Interviewer: The target is a DNA-directed DNA polymerase from Enterobacteriaceae, possibly just one domain.

Target sequence: MRSWKKRRVFAFDTETDSLDNISANLVGLSFAIEPGVAAYIPVAHDYLDAPDQISRERALELLKPLLEDEKALKVGQNLKYDRGILANYGIELRGIAFDTMLESYILNSVAGRHDMDSLAERWLKHKTITFEEIAGKGKNQLTFNQIALEEAGRYAAEDADVTLQLHLKMWPDLQNTKGR

Starting minibinder: DDNETIPITIKHRKDDGEIVYLLFNPNFEGDEIYVYVYDKETDSFVPANEEEEDLAYYVLAVIFGEEFVKRR

This is the structural model for those sequences.
């Protein structure tokens, strides 16, 4: 049986329904608890005939101990955004330890793009499922709450897994750059 | 039942690089957890085997806590 009793690093990400930066509502949460093991928990997908989901309020109640546990170390891509989203629901995200966007920037600020899709291709040789592939393009692009759970789950779990794997790839190089 | 949708997705990449998707309803209001795996050959979800169920319980314990799982 696997054990998670030691202090562990896991990737964490939120999915929201907003296409602008004024406000966003939480639609789901994703976690990567070890390389190759990731999960997506939908809470507010609302397309026609969307399956029953745990309510957002109940999910956050259950997750609050993990999210607020300073000893449960979180990795993310731009975690400041996720912290802001969770704050709207009364959750203070603690244990923010690593951010793959910042790690990539520190290693080489002039390297190509630092978005997760670009980083995955560069560091992992992995083409991710893009948001456009599941949501479409242009003004008819779906918001995340409108994406079918099967598609959304594959996308979000992959993103969390990739985030964790990016951190594991880049972190040794950061330690070798002496004080960065 | 055929139409029961399984809201939580687990992505698992095996040692040989194969990616499998486990889908399950954690039954937040009860004690039973039903785990399914996507079978590419039939394009359908089939009941998970014991190893796959163990993975689902492990993931739930990490995310929701050991007490959540012990009641199952």
């Amino acid at each position: 049986m696997r054990s998670w009793k030691k202090r562990r690093v896991f990737a964490f990400d939120t999915e929201t329904d907003s296409l602008d930066n004024i406000s966003a509502n939480l639609v789901g949460l994703s976690f990567a608890i070890e390389p190759g093991v990731a999960a997506y928990i939908p809470v507010a997908h609302d397309y026609l005939d969307a399956p029953d989901q745990i309510s957002r309020e109940r999910a956050l109640e259950l997750l609050k101990p993990l999210l607020e546990d300073e000893k449960a170390l979180k990795v993310g891509q731009n975690l400041k955004y996720d912290r802001g989203i969770l704050a709207n629901y009364g959750i203070e995200l603690r244990g923010i330890a690593f951010d793959t966007m910042l790690e990539s920037y520190i290693l080489n600020s002039v390297a190509g793009r630092h978005d997760m899709d670009s980083l995955a291709e560069r560091w992992l040789k992995h083409k991710t499922i893009t948001f456009e592939e599941i949501a479409g393009k242009g003004k008819n692009q779906l918001t995340f709450n409108q994406i079918a759970l099967e598609e959304a789950g594959r996308y979000a779990a992959e993103d969390a897994d990739v985030t964790l794997q990016l951190h594991l790839k880049m972190w040794p190089d950061l330690q070798n750059t002496k004080g960065r | 039942d055929d139409n029961e949708t399984i809201p939580i997705t687990i992505k698992h990449r095996k040692d040989d690089g194969e990616i499998v998707y486990l889908l399950f309803n954690p039954n937040f209001e009860g004690d039973e957890i039903y785990v399914y795996v996507y079978d590419k050959e039939t394009d359908s979800f089939v009941p998970a085997n014991e190893e796959e169920e163990d993975l689902a319980y492990y993931v739930l314990a990490v995310i929701f806590g050991e007490e959540f799982v012990k009641r199952r």

Designer: All structures and binding outcomes here are predictions, unsupported by experimental affinity measurements.

Interviewer: The first step gives the binder leucine in place of Phe28, histidine in place of Tyr58 and proline in place of Val62. What do the original residues touch?

Designer: Phe28 meets target Ile54 and Leu62, Tyr58 hydrogen-bonds to target Glu34, and Val62 contacts target Trp4 and Ile33. The substitutions are expected to reduce affinity. Leu28 keeps only Ile54, His58 loses the hydrogen bond, and Pro62 loses Trp4. Proline may also distort the binder's helix.

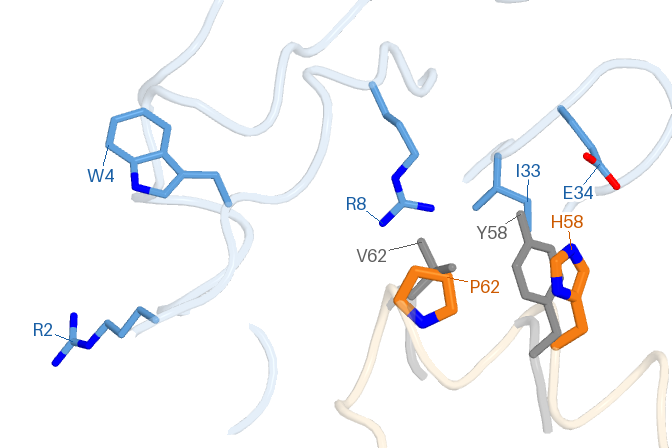
His58 and Pro62 near target Ile33 and Glu34, with old side chains gray, new ones orange and target residues blue. The close-ups each come from a single predicted structure, whose polar contacts are dashed; the text follows the consensus of the predictions, so the two can differ.

Interviewer: What about isoleucine in place of Thr5 and leucine in place of Ile63?

Designer: Thr5 has no lasting contact, while helical Ile63 rests on target Phe31. This pair is expected to enhance affinity and becomes the working design. Ile5 grazes target Pro51, and Leu63 reaches both Phe31 and Ile33, suggesting that leucine's shape suits this hydrophobic patch.

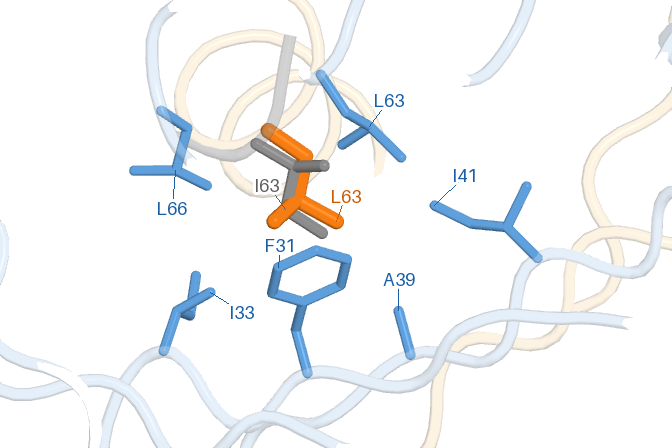
Leucine replacing Ile63, beside target Phe31 and Ile33.

Interviewer: Next come valine in place of Ile5, glutamate in place of Lys11 and phenylalanine in place of Leu55.

Designer: Ile5 and Leu55 only brush the target, while Lys11, on the binder's first strand, forms a salt bridge with target Glu158. Predicted affinity is essentially unchanged, so the working design stands. Glu11 loses the bridge but keeps its backbone hydrogen bond to target Ala38. Closer packing of Phe55 against target Val37 may compensate.

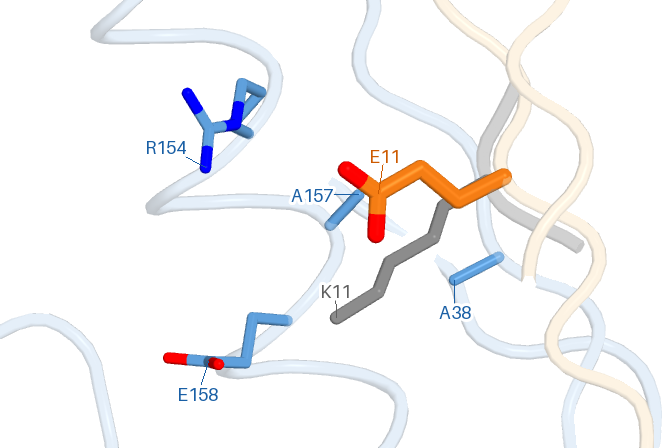
Glutamate replacing Lys11, near target Arg154 and Glu158.

Interviewer: And valine in place of Ile10, arginine in place of Lys11 and leucine in place of Phe68?

Designer: Ile10 skims target Ala38 and Ala39, Lys11 pairs with Glu158, and loop residue Phe68 touches target Leu62. The combination is expected to enhance affinity, and all three carry forward. Val10 and Leu68 keep similar contacts. Arg11 bridges both Glu158 and Asp161 on a target helix, a plausible benefit of its broad charged tip, though its contribution isn't isolated.

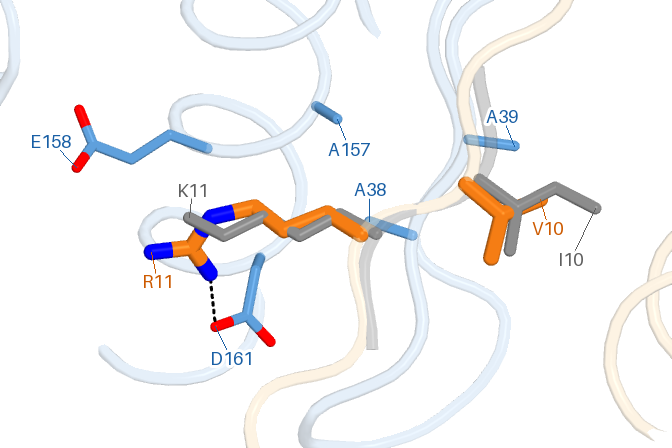
Arg11 and Val10 with target Ala38, Glu158 and Asp161.

Interviewer: How about tryptophan in place of Tyr21, tyrosine in place of Phe28 and methionine in place of Leu63?

Designer: The existing residues contact target Arg154, Leu62 and the Phe31–Ile33 patch, respectively. These changes are expected to reduce affinity sharply. The binder shifts: Trp21 moves to target Leu149 and Glu150, Tyr28 loses contact, and Met63 trades Ile33 for Ile41. The new shapes probably fit the original orientation poorly.

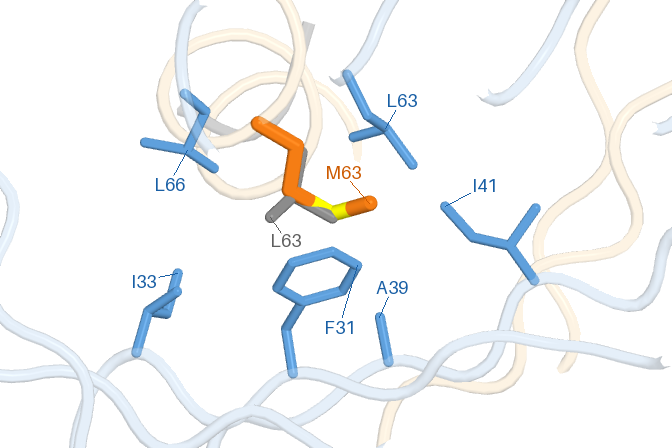
Methionine replacing Leu63, among target Phe31, Ile33 and Ile41.

Interviewer: Suppose we put lysine in place of Arg11, serine in place of Thr42 and lysine in place of Glu50.

Designer: Only Arg11 steadily touches the target, bridging its two acidic residues. A large reduction in affinity is expected. Lys11 bridges Asp161 alone, which may contribute, but the other substitutions make no contacts that explain so large a drop.

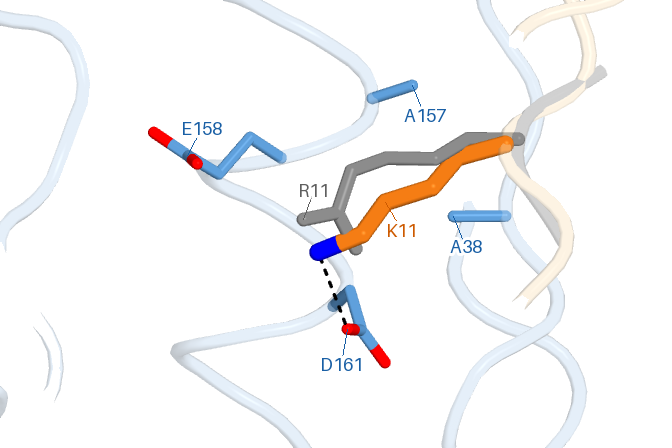
Lysine replacing Arg11, facing target Glu158 and Asp161.

Interviewer: What happens with asparagine in place of Arg11, alanine in place of Tyr21 and phenylalanine in place of Leu68?

Designer: Besides Arg11's bridges, this involves Tyr21's packing on target Arg154 and Leu68's on target Leu62. Expected affinity falls steeply. Phe68 keeps its contact, but Asn11 forms neither bridge and Ala21 loses Arg154, so weaker coverage of that target helix is a likely cause.

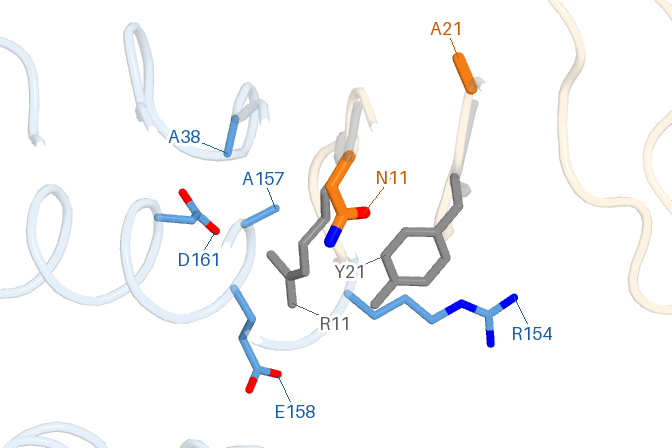
Asn11 and Ala21 opposite target Arg154, Glu158 and Asp161.

Interviewer: Now take methionine in place of Pro7 and lysine in place of Arg11.

Designer: Pro7 lightly touches target Tyr40, Pro42, Asp52 and Leu149, and Arg11 has both bridges. The pair is expected to reduce affinity greatly. Met7 settles against Leu149, but Lys11 loses Glu158, and binder Arg13 loses its bridge to Asp161. Two setbacks involving lysine hint that arginine fits better, although neither isolates it.

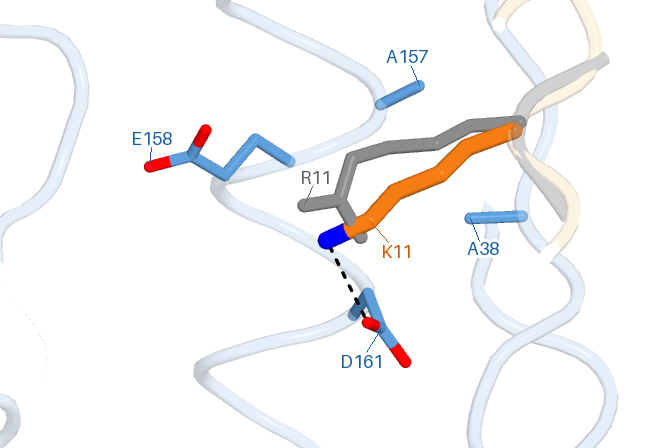
Lysine replacing Arg11, beside target Ala157, Glu158 and Asp161.

Interviewer: What of leucine in place of Thr9 and tryptophan in place of Val59?

Designer: Thr9 shares a backbone hydrogen bond with target Tyr40 and lies against target Gly153, while Val59 contacts target Ile33. Predicted affinity is much lower, and no reliable bound arrangement emerges. Either larger side chain might crowd the interface, but that remains conjecture.

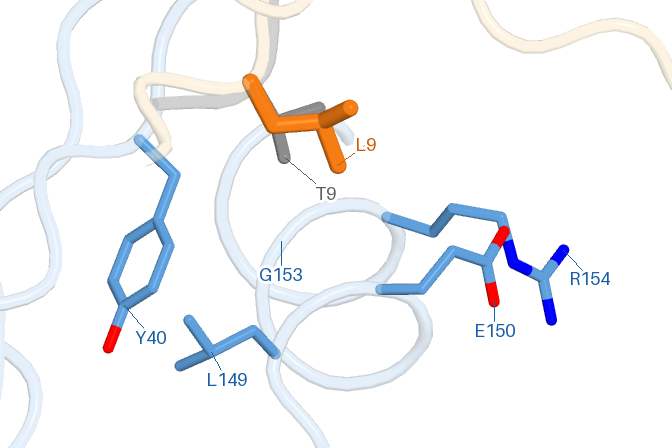
Leucine replacing Thr9, near target Tyr40 and Gly153.

Interviewer: Consider alanine in place of Glu4, tyrosine in place of Phe45 and phenylalanine in place of Leu68.

Designer: Glu4 grazes target Pro51 and Asp52, Phe45 meets target Glu150, and Leu68 meets target Leu62. Affinity is expected to stay about level, and nothing is kept. Ala4 loses contact, Phe68 retains Leu62, and Tyr45 adds a hydrogen bond to target Arg154, perhaps worth little where water competes.

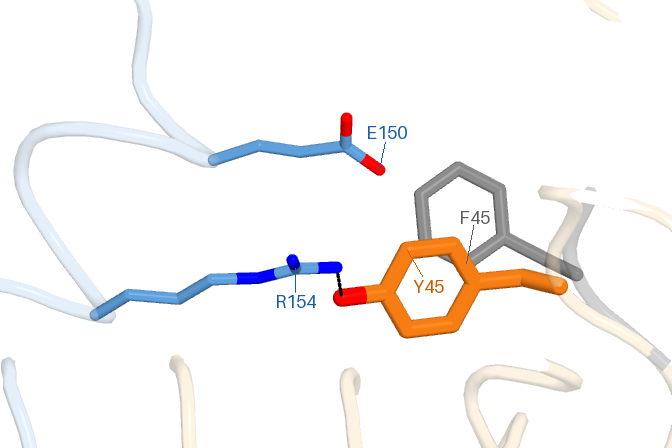
Tyrosine replacing Phe45, with target Glu150 and Arg154.

Interviewer: And aspartate in place of Glu4, asparagine in place of Pro7 and valine in place of Tyr58?

Designer: Glu4 and Pro7 make glancing contacts, whereas Tyr58 hydrogen-bonds to target Arg8 and Glu34. Little change in affinity is expected, so the working design remains. Asp4 and Val58 lose contact, while Asn7 hydrogen-bonds to the backbone of target Asp52. Either that compensates, or Tyr58 matters less than its contacts suggest.

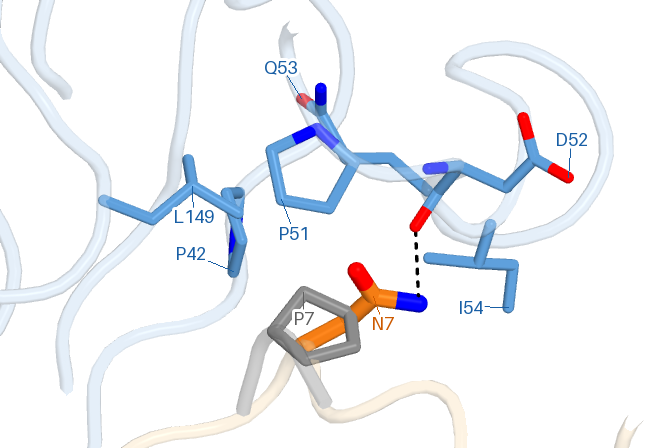
Asparagine replacing Pro7, beside target Asp52 and Gln53.

Interviewer: What does tryptophan do in place of Glu4, Phe28 and Leu63 together?

Designer: Glu4 is peripheral, Phe28 touches target Leu62, and Leu63 covers target Phe31 and Ile33. This is expected to reduce affinity substantially. Trp63 spreads onto target Trp4 and Val37 through Ala39, but the binder moves and the other tryptophans find no stable partner. The added bulk probably displaces the binder.

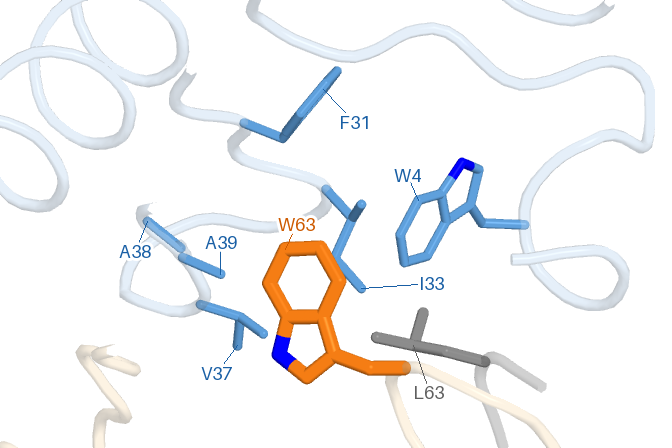
Tryptophan replacing Leu63 near target Phe31 and Ile33, with the old binder superimposed on the new pose.

Interviewer: Then aspartate in place of Arg11, isoleucine in place of Leu55 and alanine in place of Phe64?

Designer: Arg11 bridges the acidic pair, Leu55 touches target Val37, and Phe64 nestles against target Ile41, Leu62 and Leu63. Expected affinity drops heavily, with no trustworthy placement of the binder. Aspartate could repel the acids, but glutamate was tolerated there earlier, so losing Phe64's hydrophobic packing may matter more.

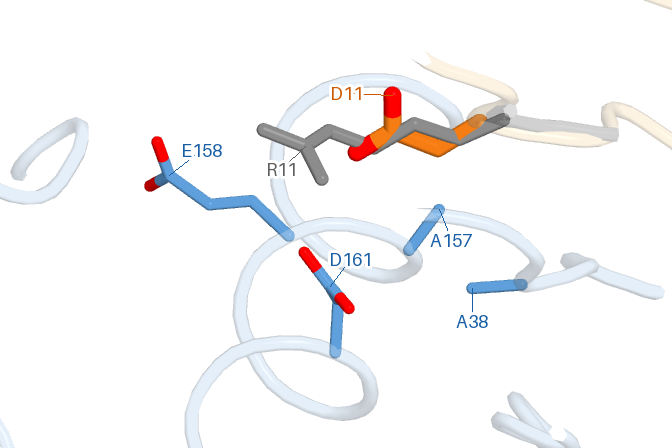
Aspartate replacing Arg11, near target Glu158 and Asp161.

Interviewer: How do arginine in place of Glu4, leucine in place of Thr9 and tyrosine in place of Arg11 fare?

Designer: Glu4 brushes target Asp52, Thr9 lies on target Gly153, and Arg11 holds its bridges. They are expected to reduce affinity. Arg4 gains a salt bridge to Asp52, but Leu9 leaves Gly153 for Tyr40 and Tyr11 forms no bridges, probably loosening the hold on the target helix. Leu9 can evidently be accommodated, which casts suspicion on Trp59 in the earlier pairing.

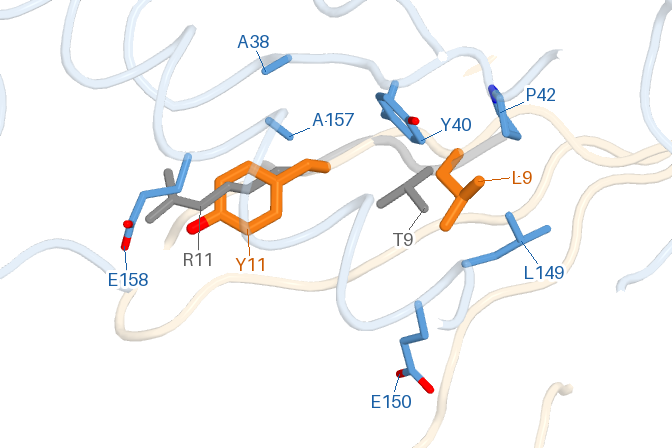
Tyr11 and Leu9 with target Ala38, Tyr40 and Ala157.

Interviewer: Next are valine in place of Ile8, valine in place of Pro26 and tyrosine in place of Leu68.

Designer: Ile8 contacts target Ile41, Pro26 has no steady partner, and Leu68 contacts target Leu62. The set is expected to enhance affinity and becomes the working design. Those contacts stay alike. Elsewhere, binder Glu4 gains a bridge to target Arg58, while Arg11 loses its bridge to Glu158. Valine may suit the binder's second strand better than proline, but the contacts don't settle the cause.

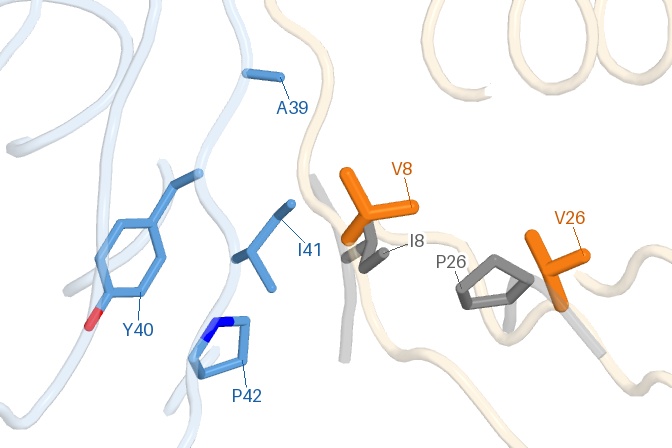
Val8 and Val26, with target Tyr40 and Ile41.

Interviewer: What about aspartate in place of Glu4, phenylalanine in place of Ile6 and asparagine in place of Phe64?

Designer: Glu4 pairs with target Arg58, Ile6 touches target Ile54, and Phe64 fills its hydrophobic site. A major loss of affinity is predicted. Asp4 and Phe6 keep their partners, whereas polar Asn64 loses contact, making it the likeliest cause.

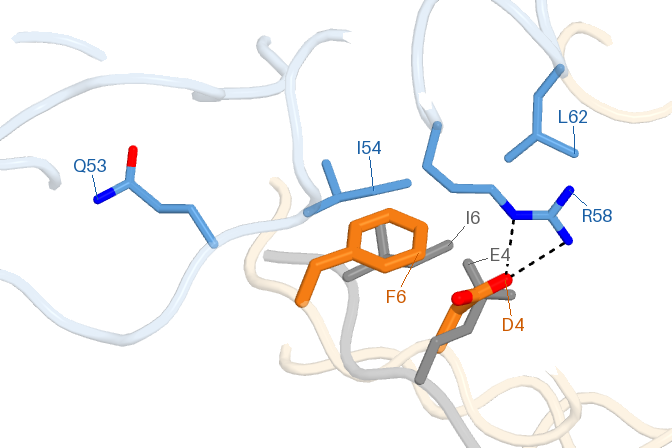
Asp4 and Phe6 beside target Arg58 and Ile54.

Interviewer: And serine in place of Arg13, phenylalanine in place of Tyr58 and proline in place of Leu63?

Designer: Arg13 bridges target Asp161, Tyr58 hydrogen-bonds to target Arg8 and Glu34, and Leu63 spans target Phe31 and Ile33. These are expected to reduce affinity severely. Ser13 loses the bridge, Phe58 the hydrogen bonds, and Pro63 the Ile33 contact. Since Val58 was tolerated, the lost charge and a proline-strained helix seem likelier causes.

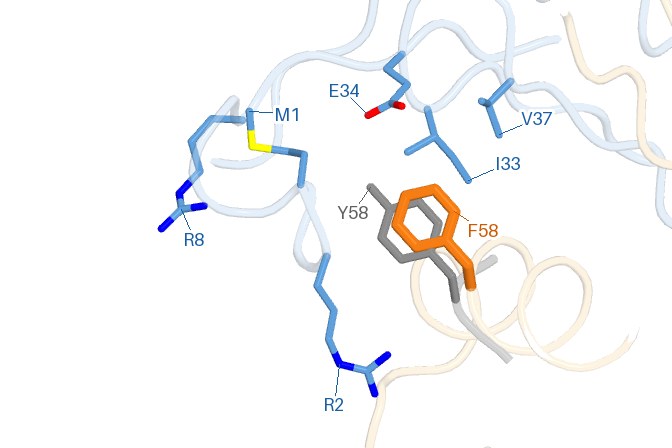
Phenylalanine replacing Tyr58, near target Arg8, Ile33 and Glu34.

Interviewer: Which design comes out best?

Designer: The one carrying Ile5, Val8, Val10, Arg11, Val26, Leu63 and Tyr68. Its interface is confidently modelled, and its predicted affinity is far above the start's.

Its sequence: DDNEIIPVTVRHRKDDGEIVYLLFNVNFEGDEIYVYVYDKETDSFVPANEEEEDLAYYVLAVLFGEEYVKRR

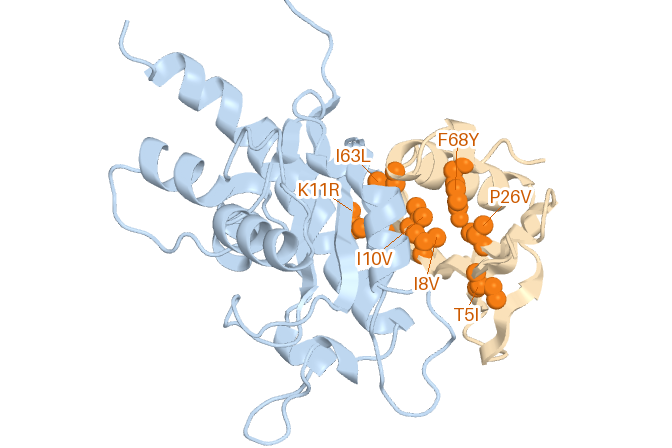
The final complex, with the target pale blue, the binder pale orange and changed side chains as orange spheres.

Interviewer: What does this target want from a binder?

Designer: The predictions favor a strand whose positions 9, 11 and 13 form backbone hydrogen bonds with target Tyr40, Ala38 and Gly36. They favor compact threonine at 9, arginines at 11 and 13 facing the acidic helix, and Tyr21 against target Arg154. The binder's helix supplies hydrophobic packing, with Val62 and Leu63 against target Ile33 and Phe64 against target Ile41, Leu62 and Leu63. Positions 4, 58 and 68 appear more flexible. Although every substitution came with others, the predictions argue against prolines in that helix, tryptophan at 59 or 63, and small or polar residues at 64.